# Mutating a nanobody against a BlaI/MecI/CopY family regulator

The starting design was a 122-residue nanobody, modelled against a patch of helices, strands and loops on a BlaI/MecI/CopY family transcriptional regulator from Actinomycetota. All structures and binding outcomes described here were computed, not measured.

Target sequence: MAKKPVLEMKIMDILWDAGTGLTPGEVRDRMGVEHQVAYTTVMTVMVRLLKKGRLARTRRGRAYSYEPTENRAEYVARRMEELLHAAGDRSTALARFLENLSASERHDVRRALDEQ

Starting nanobody: EVQLQASGGGLVQAGGSLRLSCAASGSFVKIYAMAWYRQSPGKERELVAKSFNGFKTYADSVKGRFTISNDAAKNTVDLQMNSLKPEDTAVYYCNALVSTIDGGEYDVYYVWGQGTQVTVSS

A model of the two together, with the target as the first chain:
Amino acid sequence: MAKKPVLEMKIMDILWDAGTGLTPGEVRDRMGVEHQVAYTTVMTVMVRLLKKGRLARTRRGRAYSYEPTENRAEYVARRMEELLHAAGDRSTALARFLENLSASERHDVRRALDEQ
Amino acid sequence: EVQLQASGGGLVQAGGSLRLSCAASGSFVKIYAMAWYRQSPGKERELVAKSFNGFKTYADSVKGRFTISNDAAKNTVDLQMNSLKPEDTAVYYCNALVSTIDGGEYDVYYVWGQGTQVTVSS
């Protein structure tokens, strides 16, 4: 139960790194030996991600090929927006986030804002 | 199944504007995303703008000039294209990420519309 978010993250990383659709077997094959899980478990989690709209699939022979619906940057940006929207005091939340950026990260944020 | 109908292309002078429209019809459970892609001759199809559950993403080359908007009640997505450049010349394709139930099987997949030509003269 507590391990599903870790497995979802691993599966998404594999799919993002592949750059092409993969079957559940291909995803399982790409997991490291320390993360070997049953085929049916991988398939169950991928179907869950599908129902959340995080994966899309197409028929490839007798199996389904799955691909992410968002690239890694799109997913992260959407999650950041959701968290910020949920903040009661957005100004304080942003200030504390910015306090923990490196100097180079702070520079990148300023540049991105100036280009808007 | 699900069908996408795109319209609004045409010929326009540089600096001009066009509005593309795309409507989804058919049997579906949910539309997760609607998007515009474009393809110039000899180039691969590229994302122009996407609305995923209301979250909007734009290609760097069109930021500030193009605006995507959607009407969930009508299952439409529009692309307002301002300050058009010759480099924007391409075939534009509407795309949707949809879910369906067919024979008790829930599925999520992409559907593509037919292209509409946009030509920007210099």
């Amino acid at each position: 139960m507590a391990k599903k978010p870790v497995l979802e993250m691993k599966i998404m990383d594999i799919l993002w790194d592949a750059g092409t659709g993969l079957t559940p077997g291909e995803v399982r094959d790409r997991m490291g030996v320390e993360h070997q899980v049953a085929y049916t478990t991988v398939m169950t989690v991928m179907v869950r991600l599908l129902k959340k709209g995080r994966l899309a699939r197409t028929r490839r022979g007798r199996a389904y090929s799955y691909e992410p619906t968002e690239n890694r940057a799109e997913y992260v940006a959407r999650r950041m927006e959701e968290l910020l929207h949920a903040a009661g005091d957005r100004s304080t939340a942003l200030a504390r986030f910015l306090e923990n950026l490196s100097a180079s990260e702070r520079h990148d944020v300023r540049r991105a804002l100036d280009e808007q | 199944e699900v069908q996408l109908q795109a319209s609004g292309g045409g010929l326009v002078q540089a600096g001009g504007s066009l509005r593309l429209s795309c409507a989804a019809s058919g049997s579906f459970v949910k539309i997760y995303a609607m998007a515009w892609y474009r393809q110039s001759p000899g180039k691969e199809r590229e994302l122009v703008a996407k609305s995923f559950n209301g979250f909007k993403t734009y290609a760097d080359s069109v930021k500030g000039r193009f605006t995507i908007s959607n009407d969930a009640a009508k299952n439409t997505v529009d692309l307002q294209m301002n300050s058009l450049k010759p480099e924007d010349t391409a075939v534009y394709y509407c795309n949707a990420l949809v879910s369906t139930i067919d024979g008790g099987e829930y599925d999520v997949y992409y559907v593509w519309g037919q292209g509409t030509q946009v030509t920007v003269s210099s």

Residues are numbered sequentially along each chain, without an antibody numbering scheme.

The binder's CDR3 lay along the target strand carrying Ala56 and Arg57. Its Glu105 and Asp107 formed salt bridges with that arginine, while its Val108 paired with it backbone to backbone. In CDR2, Lys50 formed a salt bridge with target Glu74, and Phe52 and Phe55 rested against the helix carrying target Arg78. Tyr32 of CDR1 covered target Lys52 and Gly53. Each round mutated the best design so far, called the incumbent.

## Round 1: F55K/Y110H

With F55K/Y110H installed, the nanobody was predicted to be an inferior binder. Binder Phe55 had lain against target Ala77, Arg78 and Glu81, and binder Tyr110 against target Ala56. The variant could not be placed reliably. Lost aromatic packing is a plausible cause, as is a positive charge brought near that arginine.

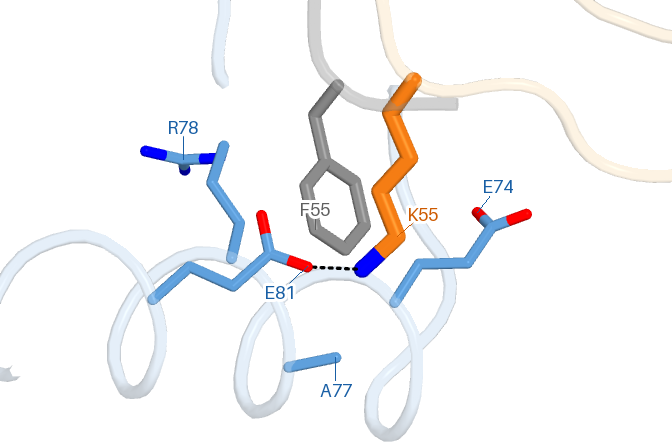
F55K beside target Glu74, Ala77, Arg78 and Glu81, with the old side chain in gray, the new one in orange and target residues in blue. Here and below, any dashes link polar atoms that lie close in one sampled model; the text follows the consensus of the predictions, so the two can differ.

## Round 2: K50A/L97Y

For K50A/L97Y, the computed verdict was a severely impaired binder. Binder Lys50 had paired with target Glu74 and hydrogen-bonded to the backbone of target Thr69, a residue that binder Leu97 also touched. No dependable pose emerged. Alanine cannot supply those polar interactions, and tyrosine may have crowded the leucine's site.

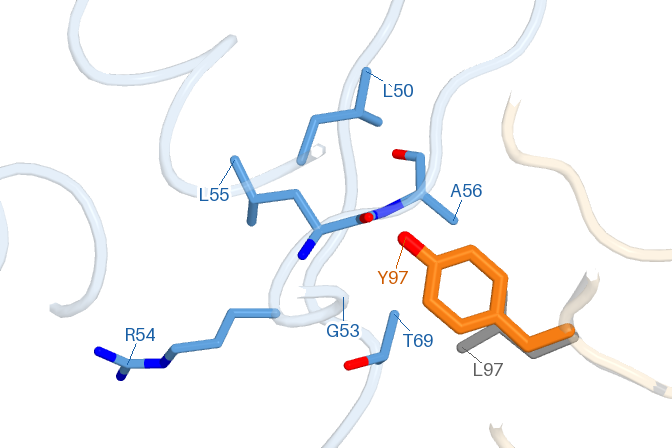
L97Y laid onto the incumbent's pose, near target Gly53, Ala56 and Thr69.

## Round 3: V108W

V108W seemed to hurt predicted binding badly. Binder Val108 had nestled against target Leu50 while its backbone bonded to that of target Arg57. Backbone pairing holds chains close together, so tryptophan was probably too bulky, although the variant's placement was too uncertain to confirm this.

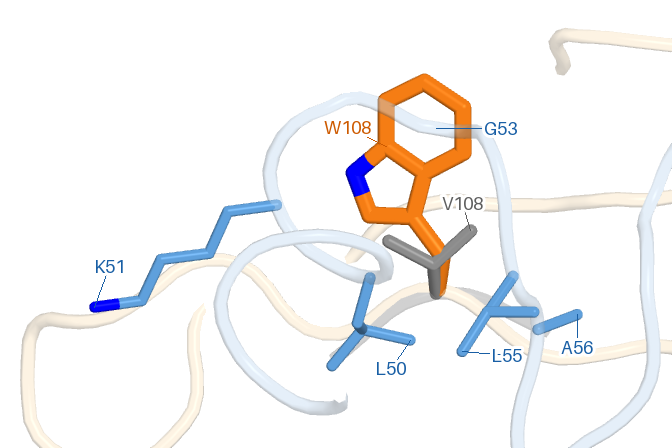
V108W among target Leu50, Lys51, Leu55 and Ala56.

## Round 4: T57V/Y106N

As a variant of the incumbent, T57V/Y106N was a weaker binder in the model. Binder Thr57, in CDR2, had only grazed target Glu74, whereas binder Tyr106 had leaned on target Lys51 and made a backbone hydrogen bond to target Arg57. Asparagine may have covered the lysine's hydrocarbon stem poorly, but there was no trustworthy structure in which to check.

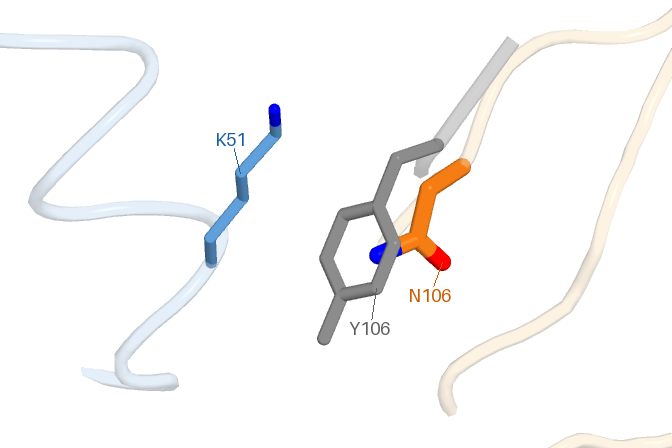
Y106N next to target Lys51.

## Round 5: L97P/Y106P

The short version for L97P/Y106P was that worse binding was expected. These CDR3 positions had contacted target Thr69 and Lys51, respectively, and the variant found no convincing pose. Proline restricts the backbone and lacks an amide hydrogen, so it may have disturbed the loop's alignment with target Arg57.

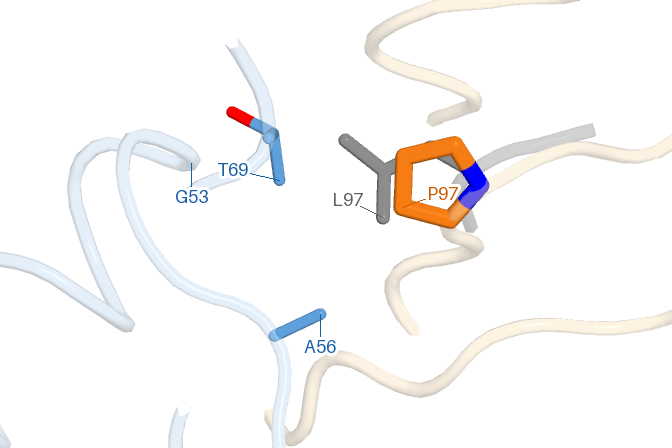
L97P near target Gly53, Ala56 and Thr69.

## Round 6: F52G/Y106I

In silico, the affinity of F52G/Y106I was on par with that of the incumbent, which was retained. Binder Phe52 had touched target Glu70 and Arg78, whereas glycine made no lasting contact. Binder Ile106 preserved the packing against target Lys51. Elsewhere, binder Phe55 lost target Glu81, and binder Glu105 lost its salt bridge to target Arg57. The contacts do not explain why these losses cost so little.

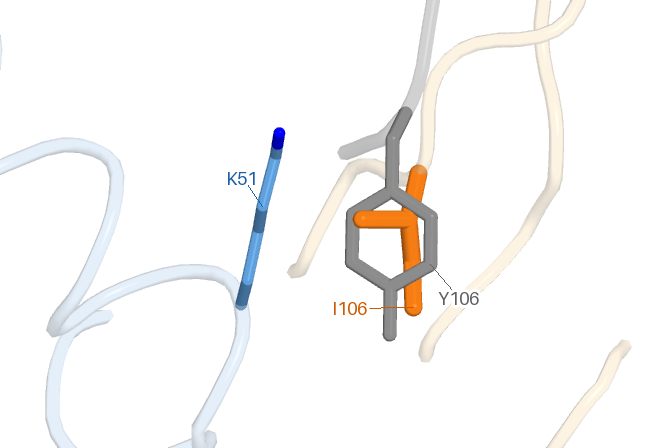
Y106I next to target Lys51.

## Round 7: Y106E/V108Q

Carrying Y106E/V108Q, the nanobody was predicted to be a far inferior binder. Side chains that had packed against target Lys51 and Leu50 became flexible and strongly polar, and the complex could not be modelled with confidence. Such groups are costly to withdraw from water, which may have outweighed any attraction between glutamate and lysine.

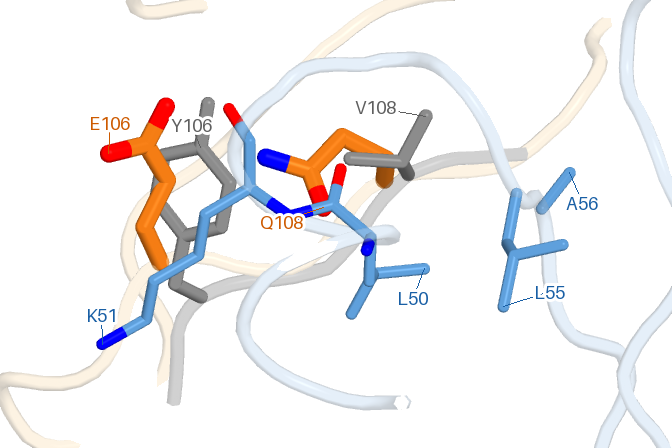
Y106E/V108Q with target Leu50, Lys51, Leu55 and Ala56.

## Round 8: V108L/Y110E

The modelled verdict on V108L/Y110E was a greatly impaired binder. The original side chains had met target Leu50 and Ala56, and the positions of their replacements remained uncertain. Leucine reaches farther than valine and may not have fitted, while glutamate offers little to an alanine's methyl group. Either mutation could have been responsible.

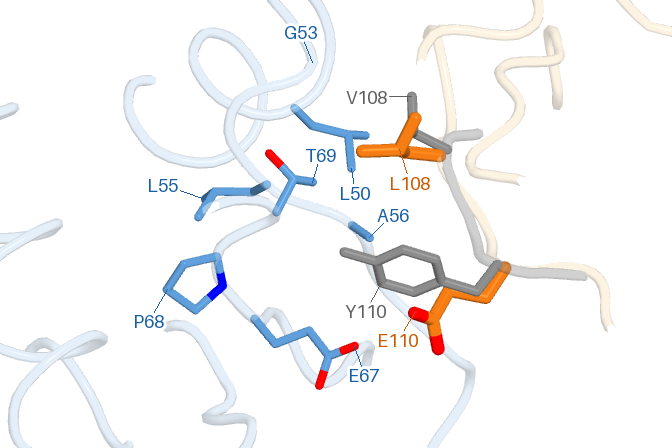
V108L/Y110E laid onto the incumbent's pose, near target Leu50, Ala56 and Glu67.

## Round 9: Y32N/F55M

Y32N/F55M seemed to help predicted binding, and the variant became the incumbent. Binder Tyr32 had covered target Lys52 and Gly53 and hydrogen-bonded to the backbone of target Lys51, but asparagine held no persistent contact. Binder Met55 stayed against target Arg78, covering less of the helix than phenylalanine had. Binder Lys50 also lost its hydrogen bond to target Thr69. These changes were losses, so the contacts leave the improvement unexplained.

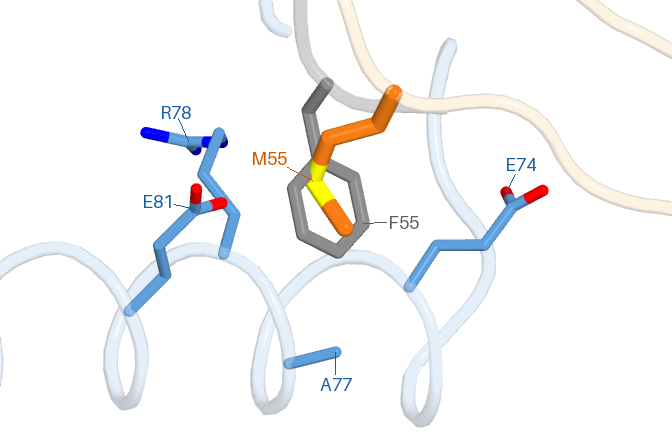
F55M beside target Glu74, Ala77, Arg78 and Glu81.

## Round 10: V108T

As a variant of the new incumbent, V108T was computed to be a stronger binder and was carried forward. Like valine, binder Thr108 packed against target Leu50 and paired with the backbone of target Arg57, although it no longer packed against target Ala56. It added a hydrogen bond to the backbone of target Leu50, while binder Glu105 gained one to target Tyr64.

Threonine has nearly the shape of valine, with a hydroxyl replacing one methyl group. It probably helped by engaging a backbone polar group without demanding more room.

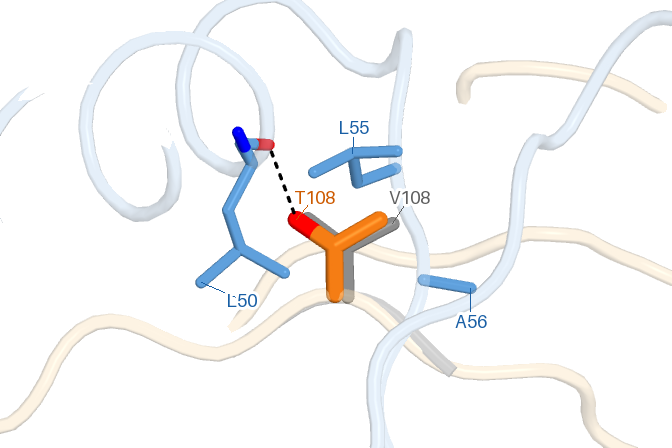
V108T among target Leu50, Leu55 and Ala56.

## Round 11: K50R/Y109V

In brief, K50R/Y109V was predicted to bind worse. Binder Arg50 exchanged the lysine's salt bridge with target Glu74 for a hydrogen bond to the backbone of target Thr69. Binder Tyr109 had only brushed target Ala56 and Arg57, and valine brushed just the latter. The lost charge pair may have mattered, but so may a change in support for CDR3.

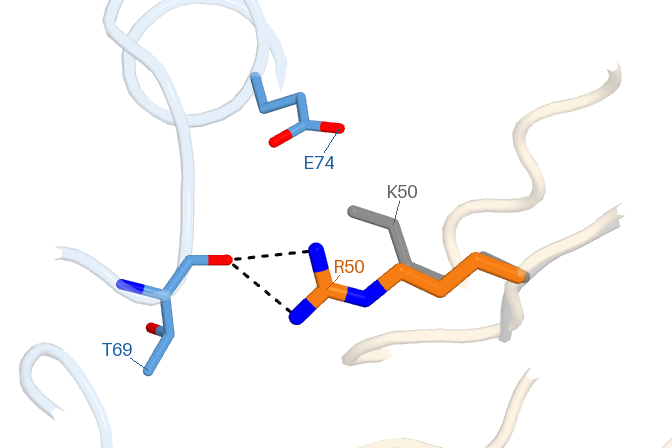
K50R with target Thr69 and Glu74.

## Round 12: N53D/Y110K

In silico, the affinity of N53D/Y110K declined sharply relative to the incumbent. Binder Asn53, in CDR2, had rested on target Arg78, and binder Tyr110 on target Ala56. The variant had no well-defined pose. Aspartate might seem a natural partner for arginine, but any benefit may have been swamped by losing the tyrosine ring or burying new charges.

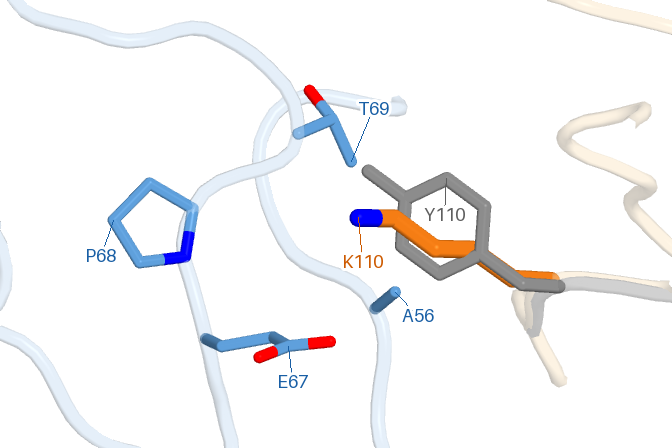
Y110K near target Ala56, Glu67, Pro68 and Thr69.

## Round 13: L97G/T108L

With L97G/T108L in place, the model gave a much inferior binder. No reliable complex was obtained, but glycine has no side chain to set against target Thr69, and leucine lacks the hydroxyl that had bonded to target Leu50. A looser CDR3 and crowding at binder position 108 were both possible causes.

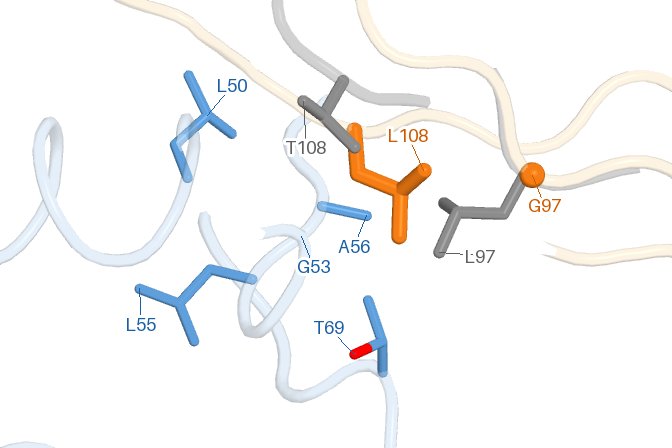
L97G/T108L laid onto the incumbent's pose, near target Leu50, Ala56 and Thr69.

## Round 14: N32F/M55F

The predicted verdict on N32F/M55F was an improved binder, and it became the incumbent. Binder Asn32 had scarcely reached target Gly53, whereas phenylalanine packed against both that residue and target Lys52. Restoring binder Phe55 extended the methionine's contacts, by then target Ala77 and Arg78, to include Glu81.

Binder Phe52 also gained contact with target Arg78 as binder Asn53 lost it, and binder Glu105 gave up its hydrogen bond to target Tyr64. Broader aromatic packing plausibly explains the gain, although neither mutation was tested alone.

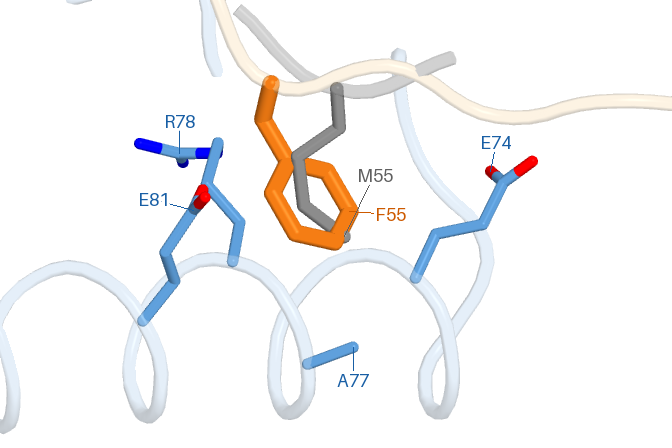
M55F beside target Glu74, Ala77, Arg78 and Glu81.

## Round 15: Y106L/D107Y

Y106L/D107Y appeared to hurt modelled binding greatly. Binder Leu106 kept the tyrosine's contacts with target Lys51 and Arg57. Binder Tyr107, however, abandoned the aspartate's packing and salt bridge with target Arg57, instead hydrogen-bonding to target Arg59 and Tyr64 and resting on the latter.

Binder Glu105 regained its bond to target Tyr64, while binder Phe52 and Tyr110 lost their packing against target Thr69 and Ala56, respectively. The new hydrogen bonds apparently could not make up for the lost charge pairing and packing.

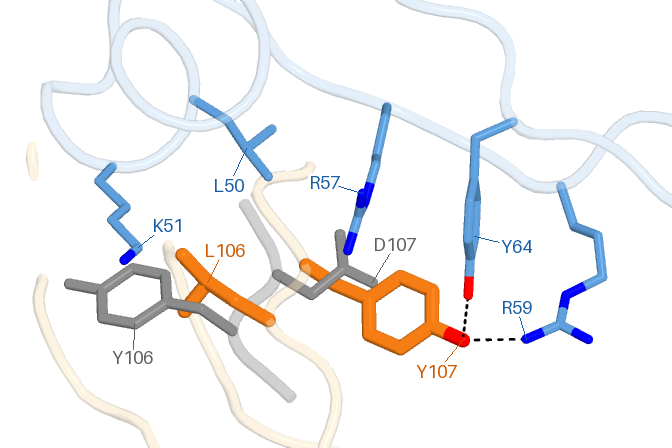
Y106L/D107Y with target Lys51, Arg57, Arg59 and Tyr64.

## Round 16: K50R/Y110N

Compared with the incumbent, K50R/Y110N was predicted to be a weaker binder. This time binder Arg50 kept the salt bridge to target Glu74. Binder Asn110 only skimmed target Ala56, where tyrosine had packed, and binder Phe52 lost contact with target Thr69. Reduced packing is a reasonable explanation, though the bulkier arginine may have contributed.

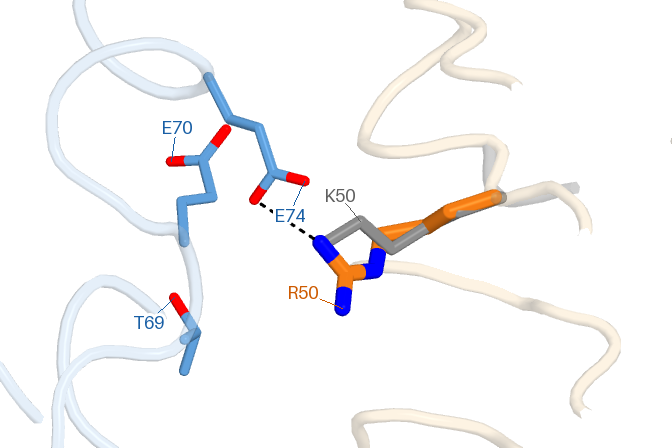
K50R with target Thr69, Glu70 and Glu74.

## The resulting design: Y32F/V108T

The best design came from round 14. Because binder position 55 had returned to phenylalanine, it differed from the start only by Y32F/V108T. It was predicted to bind far better than the starting design, with moderate confidence in the modelled interface.

Final nanobody: EVQLQASGGGLVQAGGSLRLSCAASGSFVKIFAMAWYRQSPGKERELVAKSFNGFKTYADSVKGRFTISNDAAKNTVDLQMNSLKPEDTAVYYCNALVSTIDGGEYDTYYVWGQGTQVTVSS

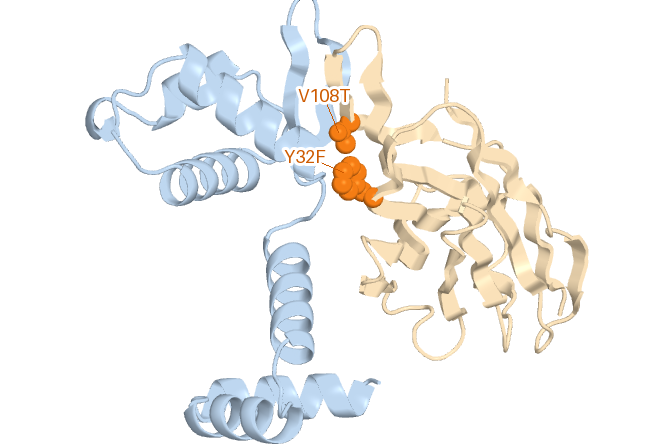
The whole final complex, with the target in pale blue, the binder in pale orange and the Y32F/V108T side chains as orange spheres.

## What this target wants from a binder

The predictions favor a CDR3 that pairs with the backbone of target Arg57 and meets its charge with binder Asp107 and Glu105. The clearest preference is for a small, branched side chain at binder position 108. Threonine, which can hydrogen-bond to target Leu50, was the only mutation to improve predicted binding on its own. Every variant with a larger residue there fared far worse, although only tryptophan was tested singly.

Around this strand, the predictions favor binder Leu97 against target Thr69, binder Tyr110 against target Ala56, and binder Lys50 opposite target Glu74. They also favor phenylalanines at binder positions 32 and 55, covering target Lys52 and Gly53 and the Arg78 helix, although round 9 showed that rings there are not essential. Binder position 106 appears to need nonpolar surface against target Lys51. Isoleucine was tolerated there, together with the loss of binder Phe52.

The predictions argue against adding bulk at binder position 108. They also disfavor prolines in CDR3 and replacements of binder Lys50, Leu97, Asp107 or Tyr110, but these cautions are less certain because they rest on paired mutations.